# Side-chain replacements in a nanobody against a DUF4351 protein

The surface covered by the binder lay toward the C-terminal end of the target, a DUF4351 domain-containing protein from a Gemmatimonadota bacterium. It comprised two helical stretches, a nearby loop and the tail of the chain shown.

Target sequence: MWERVSEIRDQVHRDGVRKGREQGLEQGRAQGRRAEGRALVGRLATRKFGAETAEQLSRVLEDIADPERLAEVADAIIDCDSDAELFARVEG

Starting nanobody (VHH, 114 residues): QVQLVETGGGLVQPGGSLRLSCTASGFSVSTKRMTWYRQAPGKQRELVAVIIAKLNTGNYTDSVRGRFTISRDNTKNMVYLQMNSLKPEDTAVYYCNVTNNDSWGQGTQVTVSS

Folding the sequences together gives this model.
């Protein structure tokens, strides 16, 4: 009886740790994808409009979690002829 | 319902200055991206300046950079366009707008002529 209770407790603990690690890895991958997206957008903005514009854009993007929004920003960088046009299309 | 009223236009000599005002209602300018556009006769409406709430700084097209300044007054719910060193090519009707709004005000006429 005590051995079975101990085994069940250990299994519940290991399952909790495994589930927590899986959830942590998923959250980490999502955060990593957002950080990569912002870094790519930052490099694109720097090359096209310069470091000052890229710095301003980075501040706008700090609160954007949606990767589709980041892709829209990258498209805007490609399409726009000026930083004013870029910021007119980027919400925030 | 969003309403935008532009004022402050007029006739000015080249090199002169004007300050345009945009009175907003139906939303707060403090939380929204605000823009100025202009439309010269026979031309399409073009972007002039934008101010983003988060940055509270203006961005400009190359034709006006260094001469125009966009700003806002959150307590009066107004947006401004300070226009310095005006040129004849700045002659247009000027409009302000806000993100995702399809309705335009009447605009304010700016005429730069000797």
């Amino acid at each position: 009886m005590w051995e079975r209770v101990s085994e069940i407790r250990d299994q519940v603990h290991r399952d909790g740790v495994r589930k927590g690690r899986e959830q942590g890895l998923e959250q980490g991958r999502a955060q990593g994808r957002r950080a990569e997206g912002r870094a790519l957008v930052g490099r694109l903005a720097t090359r096209k409009f310069g470091a000052e514009t890229a710095e301003q854009l980075s501040r706008v993007l700090e609160d954007i979690a949606d990767p589709e929004r980041l892709a829209e920003v990258a498209d805007a960088i490609i399409d726009c002829d000026s930083d004013a046009e870029l910021f007119a299309r980027v919400e925030g | 319902q969003v309403q935008l009223v532009e004022t402050g236009g007029g006739l000015v000599q080249p090199g002169g200055s004007l300050r345009l005002s945009c009175t907003a209602s139906g939303f707060s300018v403090s939380t929204k991206r605000m823009t100025w556009y202009r439309q010269a006769p026979g031309k399409q409406r073009e972007l002039v300046a934008v101010i983003i709430a988060k940055l509270n700084t203006g961005n400009y097209t190359d034709s006006v950079r260094g001469r125009f300044t966009i700003s806002r007054d959150n307590t009066k719910n107004m947006v401004y366009l300070q226009m310095n060193s005006l040129k004849p090519e700045d002659t247009a009707v000027y409009y302000c707008n806000v993100t995702n709004n399809d309705s335009w005000g009447q605009g304010t006429q700016v005429t730069v002529s000797s």

Every structure and change in binding described here was computed, not measured at the bench. Residues were numbered sequentially along each chain, not by an antibody scheme. A script chose the replacements, all in the nanobody, and each mutant was built from and compared with the current lead. The first lead was the starting design, which had no reliably predicted position on the target.

## The nanobody's CDR loops

N100G, in CDR3, performed on par with the starting design in silico. Removing the side chain should have made the loop more flexible, but the nanobody's placement remained uncertain, and the replacement was not kept.

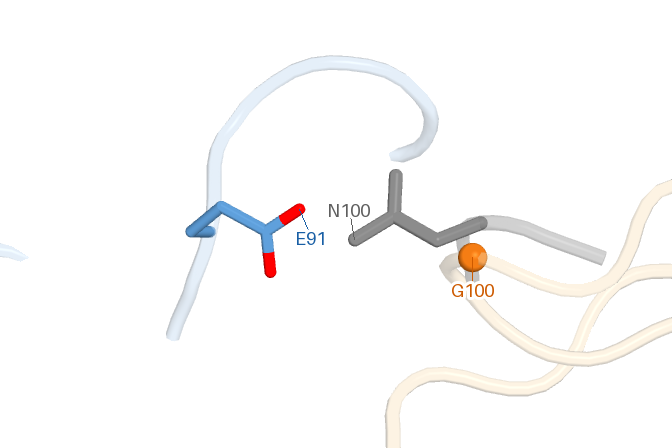
N100G near target E91, with the old side chain in gray, the new one in orange and target residues in blue. In every panel, a dashed line is a polar contact in that particular model; some don't hold up in repeat predictions, and the text doesn't count them.

K32R/A53S, in CDR1 and CDR2, underperformed the starting design. It exchanged one positive side chain for another and added a hydroxyl at position 53. With no dependable model of the complex, no contact could explain the decline.

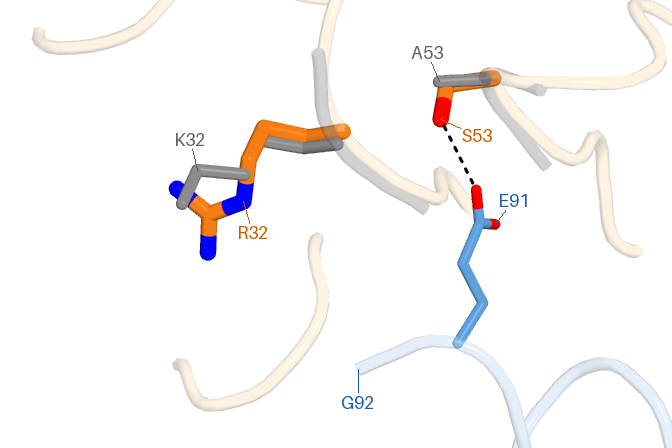
K32R and A53S with target E91 and G92.

V50L/N100H also underperformed in silico. The mutant had a longer hydrophobic side chain in CDR2 and an imidazole ring in CDR3. It found no convincing binding mode, and the effects of the two replacements could not be separated.

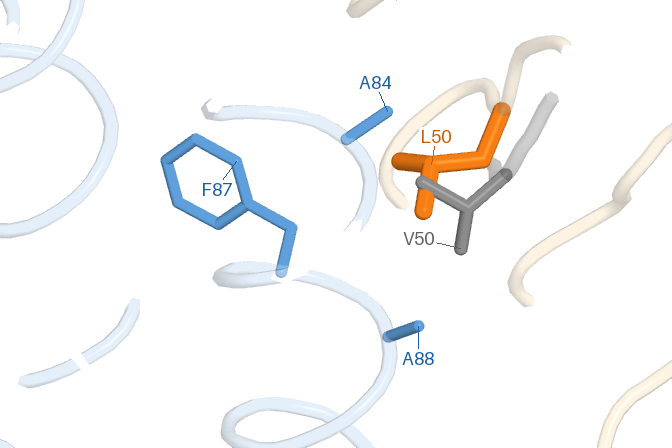
V50L with target A84, F87 and A88.

K32R alone came out about level with the starting design. Arginine kept the positive charge of lysine in CDR1, and the complex was still poorly defined, so the lead did not change.

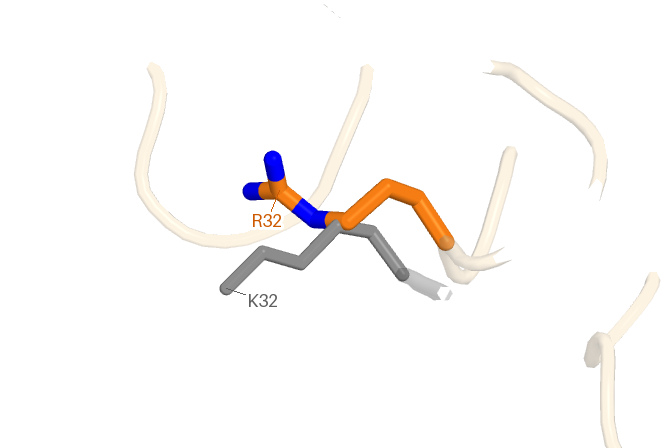
K32R, with no target residue close enough to be drawn.

A53S alone underperformed. This suggested that the serine in CDR2 had been the liability in K32R/A53S, although there were no trustworthy contacts to show why.

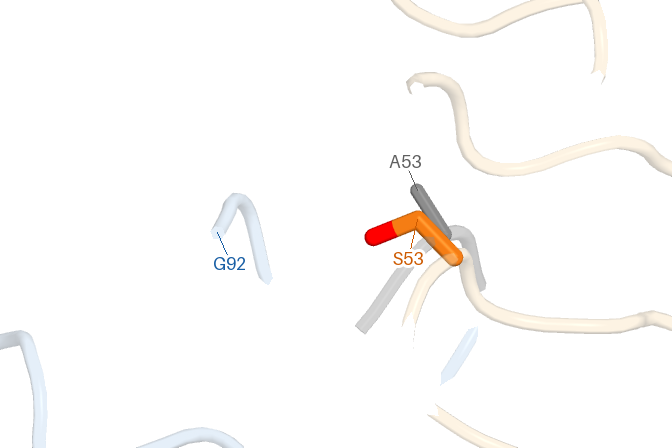
A53S with target G92.

R33N/G58A outperformed the starting design by a large margin in silico and became the current lead. The nanobody now had a well-defined position, with N33 in CDR1 hydrogen-bonded to the backbone of target F87 and V90, where the last helix gave way to the tail. Helix ends often expose backbone carbonyls, and a short amide can plausibly reach them at close range where a long, charged arginine fits poorly. A58 in CDR2 made no consistent target contact, but it may have stiffened its loop, so neither replacement could take sole credit.

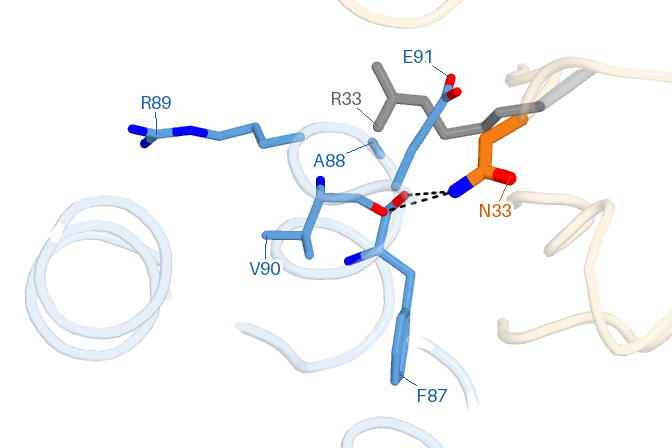
R33N with target F87, A88, R89, V90 and E91.

## CDR2 and the target's helices

N59M outperformed the current lead and was carried forward. The nanobody's N59 had hydrogen-bonded to target D83 and rested against A84 and F87. Methionine gave up that bond and packed against all of these residues. Its flexible, nonpolar side chain probably suited the alanine and phenylalanine surface better than an amide did. Elsewhere, nanobody K54 lost a salt bridge to target D63 and gained contact with G92, so the mutant improved despite giving up polar interactions.

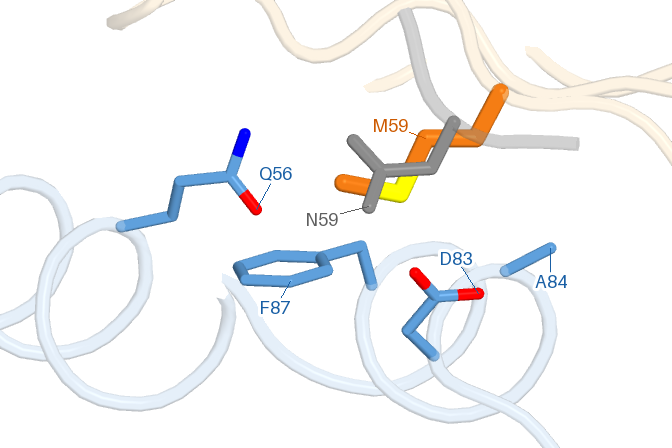
N59M with target Q56, D83, A84 and F87.

K54Y underperformed the new lead severely. The lysine in CDR2 had donated a hydrogen bond to the backbone of target V60 while lying against V60 and G92. With tyrosine, the complex was no longer reliably predicted. A rigid ring probably could not follow the path of the slender lysine chain or put a donor in the same place.

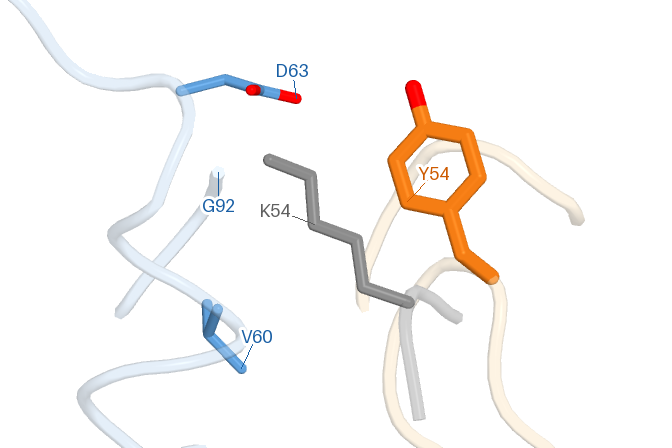
K54Y with target V60, D63 and G92.

K54H/M59N fell far short of the lead in silico, and the binding mode again became uncertain. The mutant replaced both the lysine that reached target V60 and the methionine that covered D83, A84 and F87. An earlier lead had docked well with asparagine at position 59, which made histidine the likelier cause, though it was not tested alone.

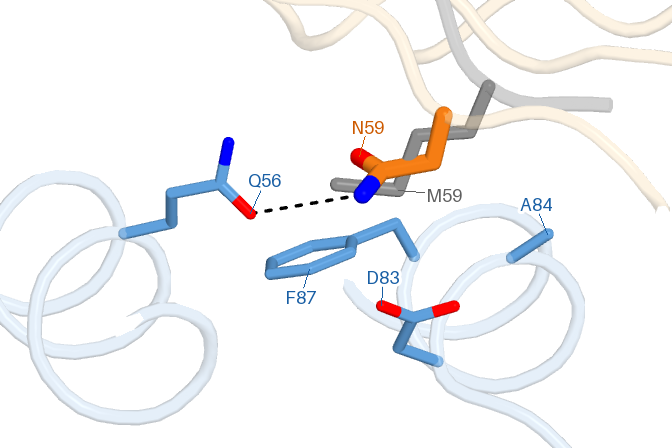
M59N with target Q56, D83, A84 and F87.

K54I underperformed, though less sharply than the ring-bearing mutants. Isoleucine preserved the packing on target V60 and G92 but could not form the hydrogen bond to the V60 backbone. An aliphatic side chain thus appeared to do part of lysine's job, with the charged amino group supplying the rest. The lead kept K54.

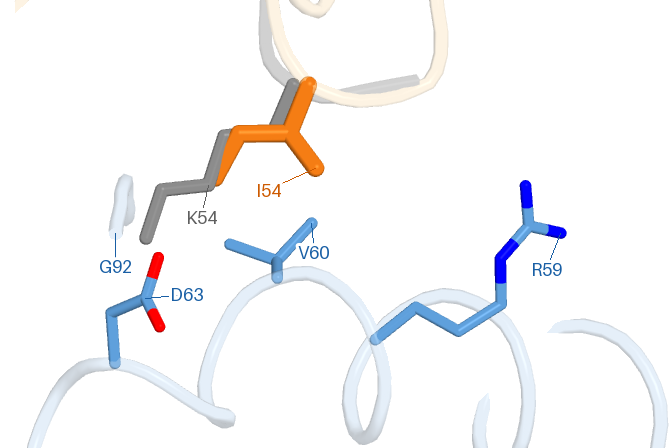
K54I with target R59, V60, D63 and G92.

## CDR1 and CDR2 across the target's tail and helices

K32R, now made alongside N33, A58 and M59, outperformed the current lead in silico and replaced it. Lysine had only grazed target E91, whereas arginine lay against it and formed a salt bridge. The longer reach and broad guanidinium group probably made the carboxylate easier to engage. Nanobody N33 lost its packing on E91 in the exchange. The same replacement had made little difference in the starting design, suggesting that it helped only once the nanobody was properly positioned.

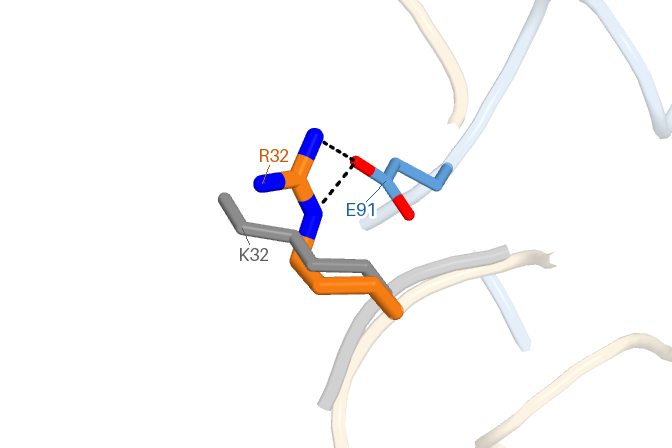
K32R with target E91.

L55I roughly matched the lead and was not adopted. Both isomers packed from CDR2 onto target Q56, R59 and V60, where valine and the aliphatic parts of the polar side chains offered a surface that seemed to accept either shape. Contacts from nanobody V50 to target A88 and from nanobody K54 to target G92 disappeared at no evident cost.

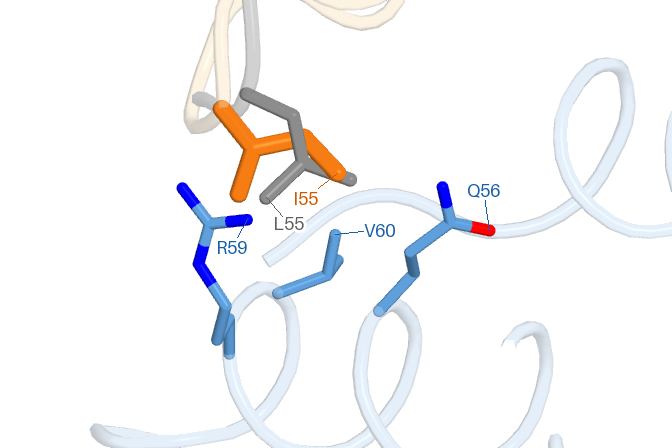
L55I with target Q56, R59 and V60.

M59F underperformed in silico. Phenylalanine retained methionine's contacts with target D83, A84 and F87 and also reached Q56, while nanobody N33 regained its packing on target E91. The contacts therefore did not explain the decline. One possibility was that flexible methionine conformed to this patch better than a flat, rigid ring.

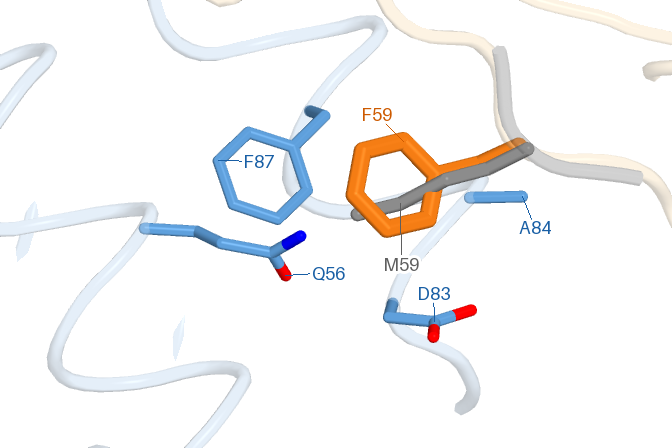
M59F with target Q56, D83, A84 and F87.

R32Y likewise underperformed the lead. Tyrosine in CDR1 still lay against target E91, but being uncharged it could not form the salt bridge. Covering the glutamate was apparently worth less than pairing with its charge, and R32 stayed.

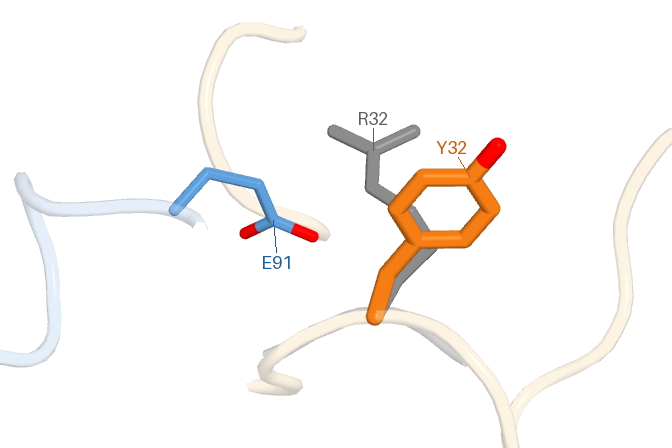
R32Y with target E91.

## The target's last helix and tail

T35Y/I52Y underperformed by a wide margin. In the lead, T35 in CDR1 had packed on target A88, and I52 in CDR2 on target F87. The mutant had no credible docked position. Tyrosines in place of these compact, branched side chains may have crowded the helix face, but either replacement could have been responsible.

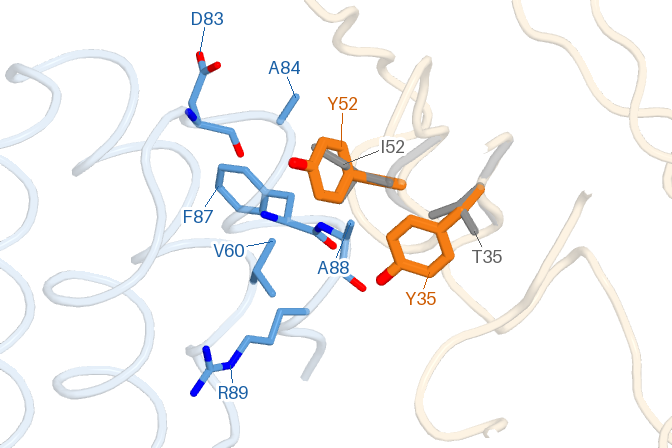
T35Y and I52Y, with the mutant laid onto the earlier design's pose, near target V60, D83, A84, F87, A88 and R89.

N33H dropped far below the lead in silico. The asparagine had hydrogen-bonded to the backbone of target F87 and V90, and its own backbone had bonded to E91. With histidine, the defined binding mode vanished. Imidazole can form hydrogen bonds too, but its bulk and geometry probably did not fit the helix end. Since neither arginine nor histidine had given a reliable complex, this mutant supported a specific need for the small amide.

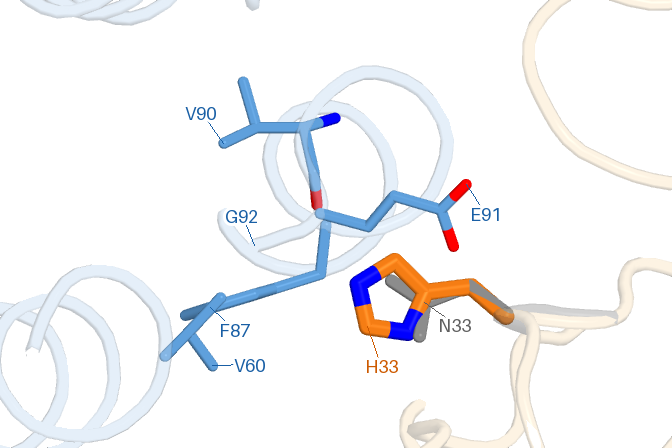
N33H, with the mutant laid onto the earlier design's pose, near target V60, F87, V90, E91 and G92.

K54F underperformed heavily. Phenylalanine made no lasting target contact, forfeiting both lysine's hydrogen bond to V60 and its packing on V60 and G92. The disturbance spread through CDR2: V50 lost target A88 and L55 lost target Q56 and R59, while T57 came to rest on target Q56. Together with the other replacements at position 54, this suggested that a ring both removed the lysine's bond and displaced its neighbors.

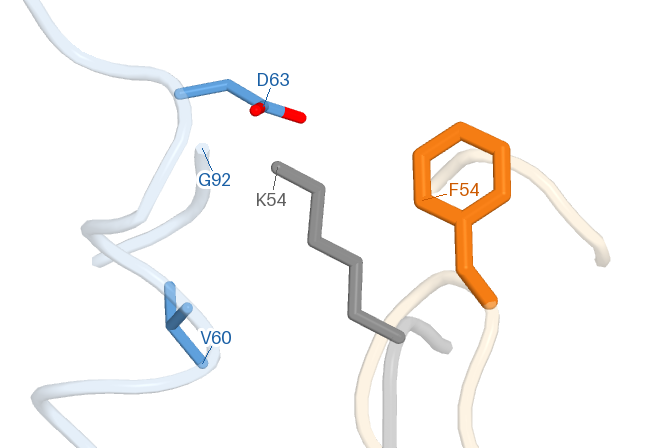
K54F with target V60, D63 and G92.

I52T/T99N greatly underperformed the lead in silico. Threonine at position 52 kept the contact with target F87 and added packing and a hydrogen bond to Q56. In CDR3, T99 had bonded to the backbone of target A88 and packed on R89 and E91, whereas N99 bonded only to the E91 backbone. Nanobody R32 also lost its packing and salt bridge with target E91, and nanobody K54 lost its bond to target V60. The new hydrogen bonds apparently did not make up for these losses, which could not be assigned to either replacement alone.

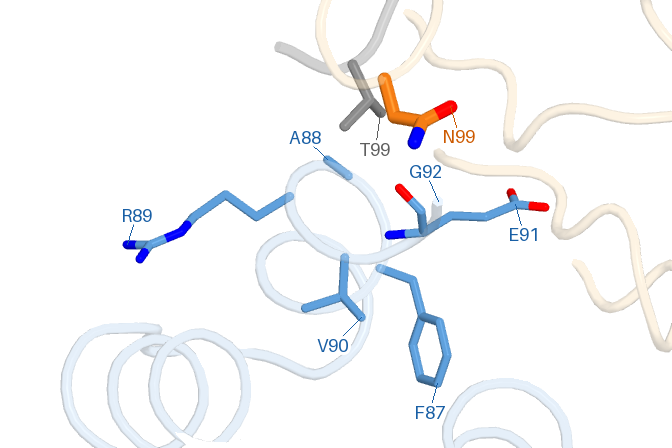
T99N with target F87, A88, R89, V90, E91 and G92.

R32N underperformed the current lead. The short, neutral asparagine had no persistent contact with the target, so both the salt bridge and the packing on E91 were lost. Neighboring N33 also lost the hydrogen bond from its backbone to target E91. Along with the lysine and tyrosine results, this implied that position 32 benefited from both reach and positive charge.

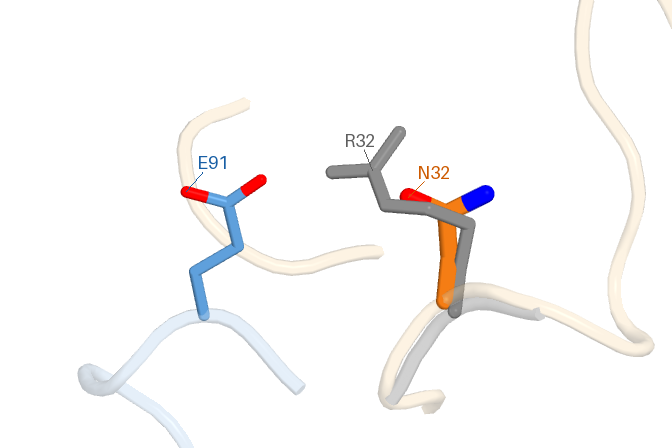
R32N with target E91.

## The whole interface

The best design was K32R/R33N/G58A/N59M. It far outperformed the starting nanobody in silico, and its interface was predicted with confidence.

Final sequence: QVQLVETGGGLVQPGGSLRLSCTASGFSVSTRNMTWYRQAPGKQRELVAVIIAKLNTAMYTDSVRGRFTISRDNTKNMVYLQMNSLKPEDTAVYYCNVTNNDSWGQGTQVTVSS

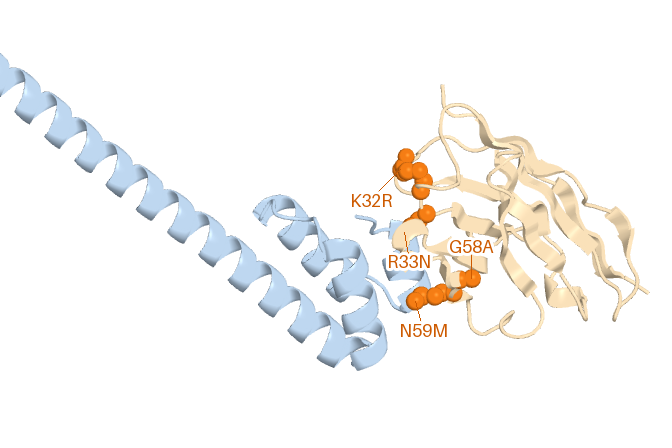
The final complex, with the target in pale blue, the nanobody in pale orange and the side chains that differ from the start as orange spheres.

The predictions favored a binder that met the target's exposed backbone with well-placed hydrogen bonds. These came from a small amide at nanobody position 33, facing target F87 and V90, and a long, flexible lysine at position 54, reaching target V60. Nanobody T99 also bonded to the backbone of target A88, although it was never changed alone. Once the binder was in position, arginine at 32 was the preferred partner for target E91.

Along the helices, the predictions favored nonaromatic packing: methionine at nanobody position 59 over target D83, A84 and F87, and leucine or isoleucine at 55 against target Q56, R59 and V60. Nanobody T35, V50, I52 and framework L47 completed the cover of the last helix, though their individual contributions were not isolated. The replacements to avoid, by these predictions, were rings at nanobody positions 33 and 54 above all, as well as paired tyrosines at 35 and 52, phenylalanine at 59 and neutral side chains at 32. Added contacts did not reliably improve predicted binding, and the models favored keeping the backbone hydrogen bonds and the salt bridge to target E91 intact.